# Minibinder variants against a phage envelope protein

Target, a phage envelope protein sequence from bacteria: MFTVDQIEQAHSKVKSGADFPKYIAEIRQMGVTAFEIWVKDGHTIYFGEDGFQAKSLPQYDALVINDECDRKRFIHYLKIHQQGQTDFYTFCYHCAETGIEKWFVSLDDMLCFYFDKASIEVLEERIPH

Starting minibinder, 86 residues: MLEEKKAELAELKAEQAAFRAELIEYKAKVEALGEEAKASGSPELQKEYEEAKKELKKMQKVNLKLEDKIEDVEDEIEKLEKKLAQ

The site comprised a loop and adjoining strand of the target, from Asp116 to Glu124, and a helix bearing Arg71 and Lys72. Binder helix 1 lay against the loop, while helix 2 faced the strand and the target helix. All structures and binding outcomes were computed, not measured. Each variant was made from, and compared with, the best design so far, called the baseline.

## Leu23Phe + Ile24Met + Gln60Asn

This variant ranked worse than the starting design. Binder Leu23 and Ile24 in helix 1 had rested on target Ile120, with Ile24 also touching Ala118, while Gln60 in helix 2 lay against target Glu121. No reliable complex was modelled, and the loss could not be assigned to any one mutation.

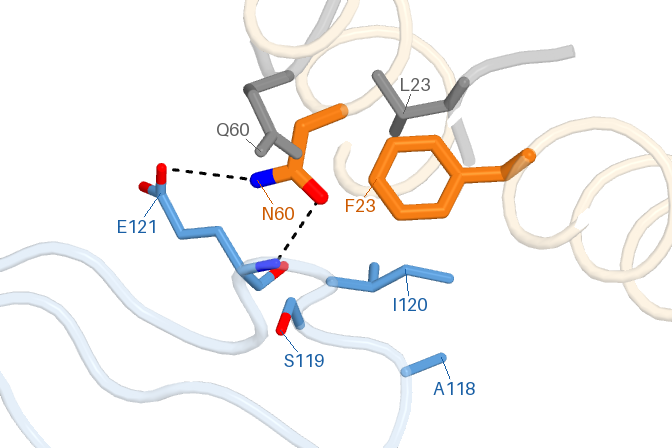
Gln60Asn and Leu23Phe near target Ala118 to Glu121, with old side chains gray, new ones orange and target residues blue. Each close-up shows one of several predicted models, with close polar atoms joined by dashes; the text follows the consensus of the predictions, so the two can differ.

## Arg20Ser

Serine at binder position 20 was predicted to weaken binding. Arg20 had formed a salt bridge with target Asp116 and packed against Ile120. The variant's placement was uncertain, but a short, neutral serine would probably do neither job.

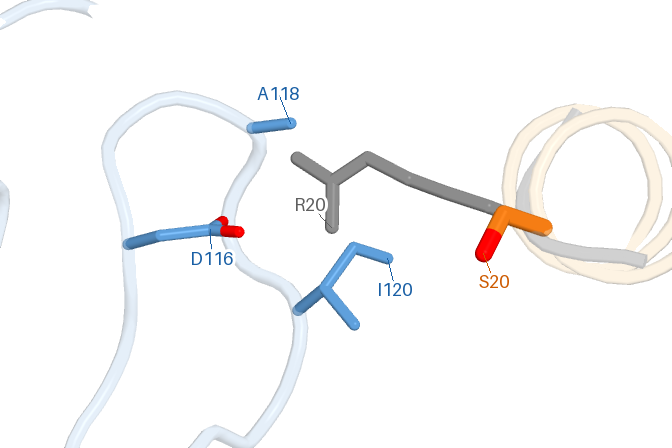
Arg20Ser, overlaid on the baseline pose, near target Asp116, Ala118 and Ile120.

## Arg20Ile + Gln60Lys + Asn63Trp

The combination ranked worse. It removed the charge facing target Asp116, placed a cation beside Glu121 and enlarged binder Asn63, which had only grazed Ile120 and Glu121. Without a dependable model, these effects remained unresolved.

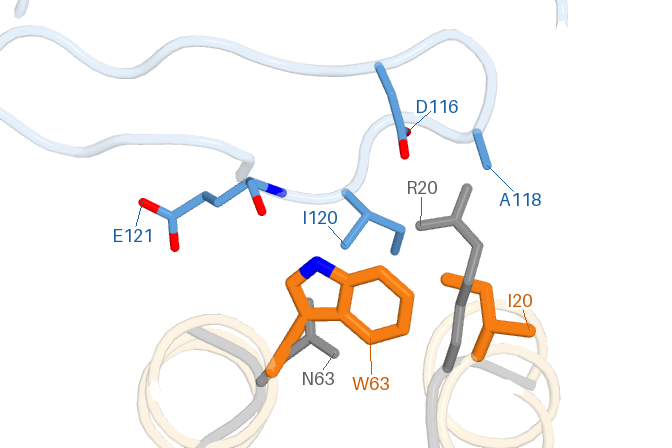
Arg20Ile and Asn63Trp, overlaid on the baseline pose, near target Asp116, Ile120 and Glu121.

## Arg20Val + Gln60Tyr + Asp75Glu

Weaker binding was predicted for this variant, which could not be placed with confidence. Valine could not keep the salt bridge to target Asp116, tyrosine added bulk beside Glu121, and glutamate lengthened the acid paired with target Lys72. Any of these might have contributed.

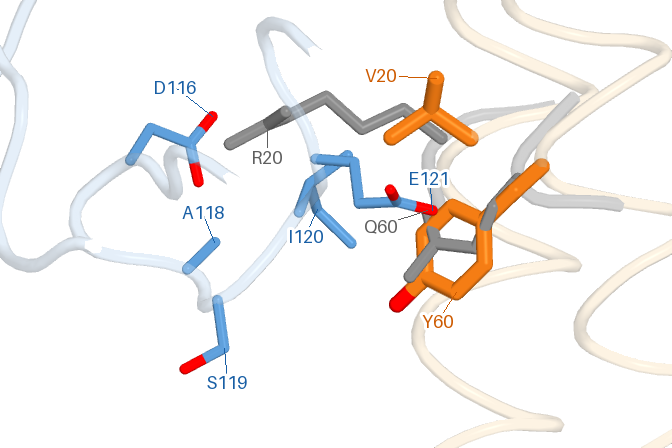
Gln60Tyr and Arg20Val, overlaid on the baseline pose, near target Asp116 and Ala118 to Glu121.

## Gln60Arg

Gln60Arg ranked below the baseline. Although the binder's glutamine had packed on target Glu121, offering that acid a positive partner yielded no convincing complex. Fit may have mattered more here than opposite charge.

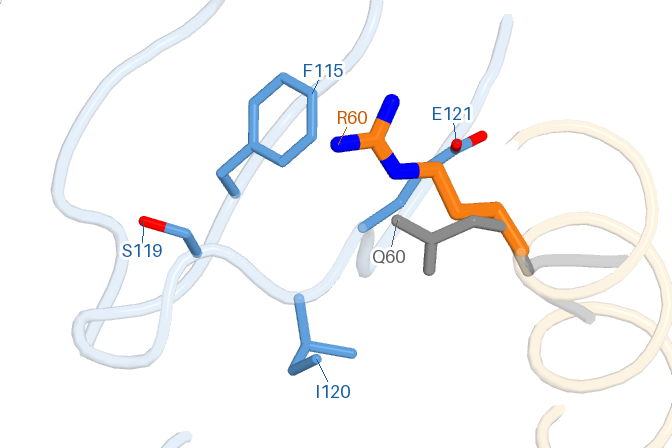
Gln60Arg near target Phe115, Ser119, Ile120 and Glu121.

## Arg20Thr

The threonine variant was predicted to bind more weakly, and its position on the target was unclear. Like serine, threonine lacks the reach and charge with which arginine had engaged target Asp116, suggesting a shared cause.

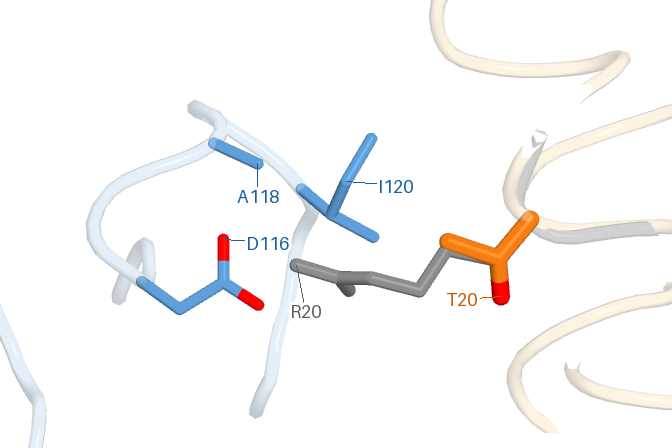
Arg20Thr, overlaid on the baseline pose, near target Asp116, Ala118 and Ile120.

## Asn63Arg

This mutation ranked worse. Binder Asn63 had sat at the edge of the interface, brushing target Ile120 and Glu121. The arginine variant gave no trustworthy structure, and the slight original contacts did not explain the decline.

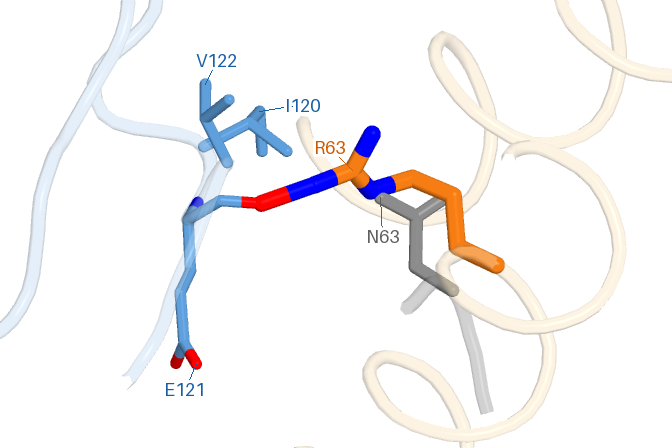
Asn63Arg near target Ile120, Glu121 and Val122.

## Lys27Arg + Ala28Lys + Gln60Lys

Together these mutations were predicted to weaken binding. Binder Lys27 had leaned on target Ser119 and Gln60 on Glu121, whereas Ala28 had made no consistent contact. The more positive variant had no well-defined binding mode, leaving the cause open.

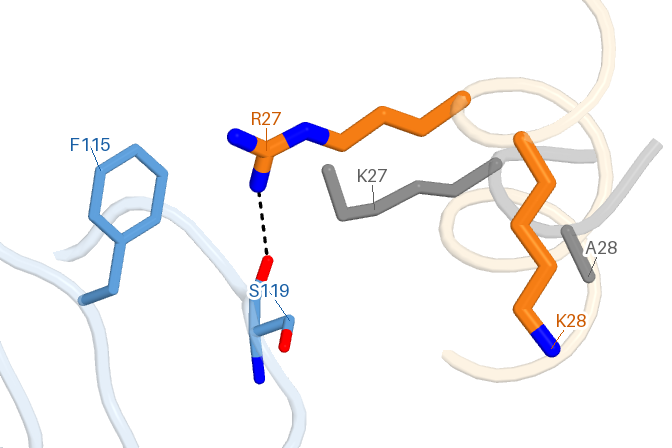
Lys27Arg and Ala28Lys near target Phe115 and Ser119.

## Leu64Ile

Leu64Ile ranked about level with the baseline and was not kept. Leucine in helix 2 had packed on target Glu121 and Val122; isoleucine retained only Glu121, while binder Glu71 gained contact with target Lys72. The position appeared to tolerate a similarly sized aliphatic residue.

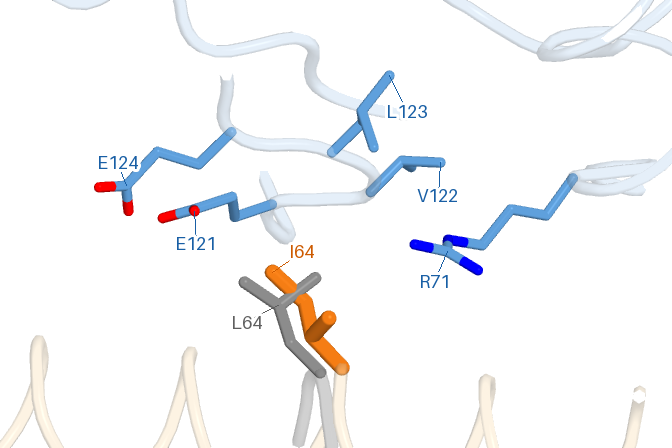
Leu64Ile near target Arg71 and Glu121 to Glu124.

## Lys61Arg

Predicted binding was essentially unchanged, and the baseline stayed. Binder Lys61 had formed a salt bridge with target Glu124, but arginine made no lasting contact. That bridge therefore seemed to contribute little.

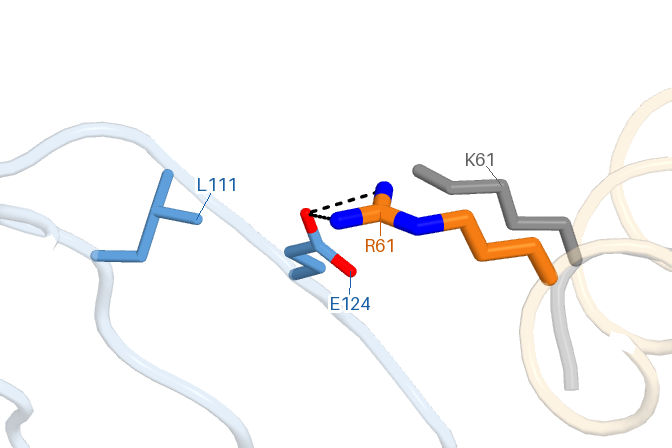
Lys61Arg near target Leu111 and Glu124.

## Gln60Lys

On its own, Gln60Lys ranked worse. As with arginine, replacing the neutral amide against target Glu121 with a long cation left no credible complex. This mutation might also have contributed to the earlier combinations containing it.

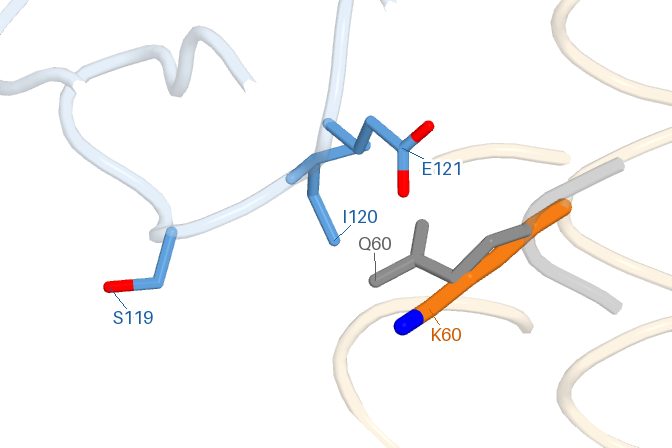
Gln60Lys near target Ser119, Ile120 and Glu121.

## Glu67Leu

Glu67Leu was predicted to bind far more tightly and became the baseline. Binder Glu67, in helix 2, had packed on target Arg71 without forming a salt bridge. Leucine kept that contact and added Val122. Arginine's hydrocarbon stem and the valine probably offered a nonpolar surface better suited to leucine than to a carboxylate, which is costly to remove from water.

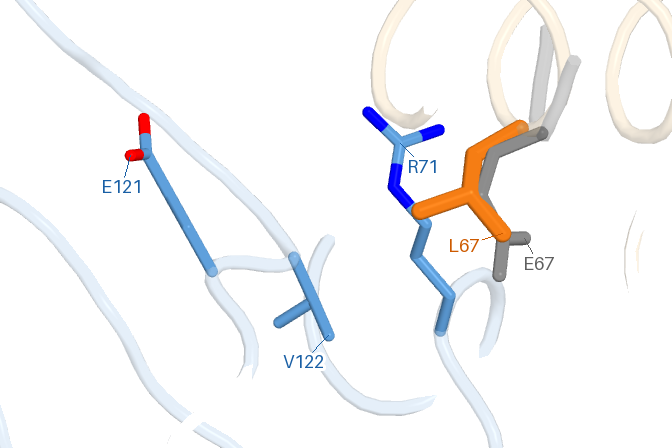
Glu67Leu near target Arg71, Glu121 and Val122.

## Lys27Val

Valine at binder position 27 ranked better and was carried forward with Leu67. Lysine had packed on target Ser119, whereas valine only skimmed Ala118, Ser119 and Ile120. Elsewhere, binder Gln60 gained a hydrogen bond to the Ser119 backbone and packing on Ile120. The Lys61 bridge to target Glu124, absent in the preceding baseline, returned. Binder Leu67 lost target Val122, and binder Glu78 lost a bridge to target Lys72. The benefit may have been indirect, with the shorter side chain letting the loop settle against Gln60.

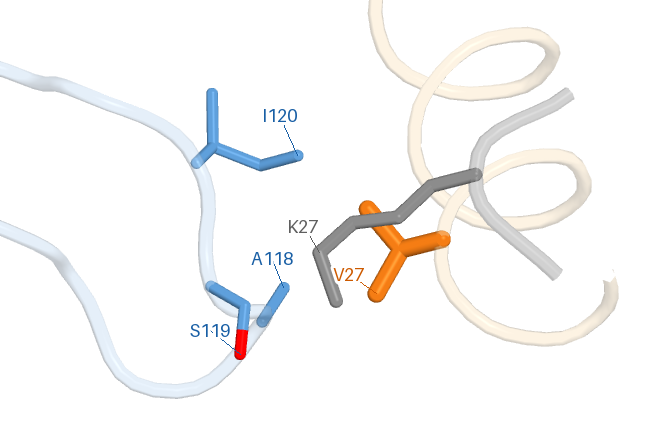
Lys27Val near target Ala118, Ser119 and Ile120.

## Leu64Trp

Leu64Trp ranked far worse. Tryptophan kept leucine's packing on target Glu121 and Val122, hydrogen-bonded to their backbone and reached Arg71. However, binder Gln60 lost its contact with Ile120 and its hydrogen bonds to the backbone of Ser119 and Glu121. Binder Asp68 met target Lys72, and binder Glu71 came close to the like-charged target Asp70. The large ring apparently shifted the binder at a cost exceeding its local gains.

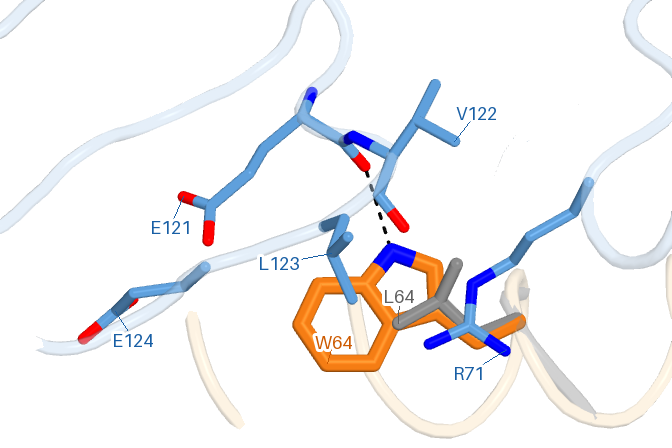
Leu64Trp, with the old binder overlaid on the new pose, near target Arg71 and Glu121 to Glu124.

## Arg20Met + Lys61Leu + Asp75Met

Much weaker binding was predicted, and no reliable complex emerged. The original binder residues had formed salt bridges with target Asp116, Glu124 and Lys72, respectively, which nonpolar replacements could not maintain. The result agreed with the other Arg20 variants but did not isolate that position.

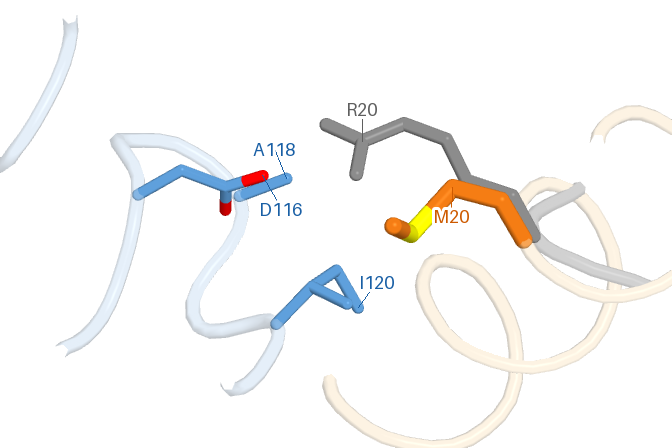
Arg20Met, overlaid on the baseline pose, near target Asp116, Ala118 and Ile120.

## Lys57Tyr + Leu67Trp + Glu71Met

This variant ranked better and replaced the baseline. Binder Lys57 had scarcely reached target Phe113, whereas tyrosine hydrogen-bonded to Glu124. Trp67 kept leucine's contact with target Arg71 and added Cys69 and Val122. Binder Met71 gave up glutamate's salt bridge to target Arg71, kept packing on Arg71 and Lys72, and reached Ile75. Broader nonpolar coverage plausibly helped, although the individual contributions were not separated.

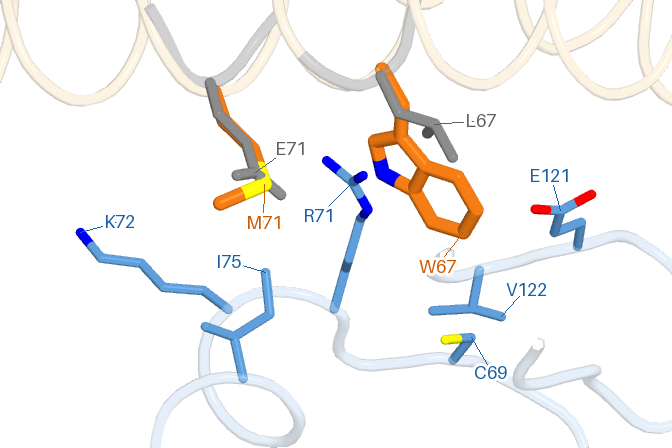
Glu71Met and Leu67Trp near target Cys69, Arg71, Lys72, Ile75, Glu121 and Val122.

## Final design and target preferences

The best design carried Lys27Val + Lys57Tyr + Glu67Trp + Glu71Met. It ranked far better than the start, and its interface was modelled with confidence.

Final sequence: MLEEKKAELAELKAEQAAFRAELIEYVAKVEALGEEAKASGSPELQKEYEEAKKELYKMQKVNLKLWDKIMDVEDEIEKLEKKLAQ

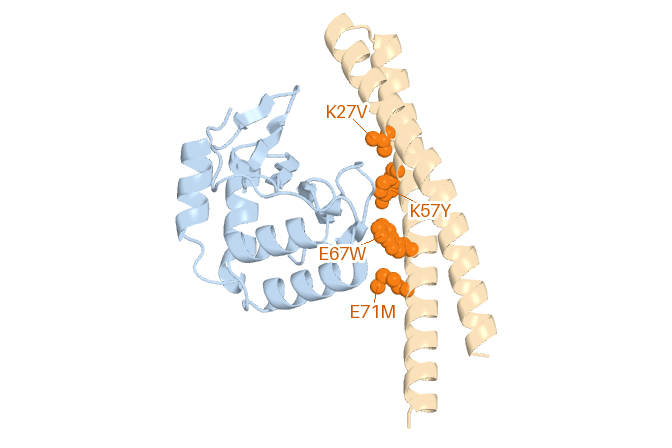
The final complex, with the target pale blue, the binder pale orange and the mutated side chains as orange spheres.

At the target loop, the predictions favored binder Arg20 paired with Asp116, aliphatic Leu23 and Ile24 against Ile120, and a compact valine at 27, which packed on Ser119 in the final model. They favored neutral Gln60, hydrogen-bonded to the backbone of Ser119 and Glu121, and leucine or isoleucine at 64.

Toward the target helix, they favored a hydrophobic residue at binder position 67, covering target Arg71 and Val122. Trp67, Met71 and the hydrogen-bonding Tyr57 were supported only as a group. Binder Asp68 paired with target Arg71, and Asp75 and Glu78 with Lys72, although these bridges were not tested individually.

The predictions argued against removing Arg20, placing lysine or arginine at 60, introducing arginine at 63, or crowding position 64 with tryptophan.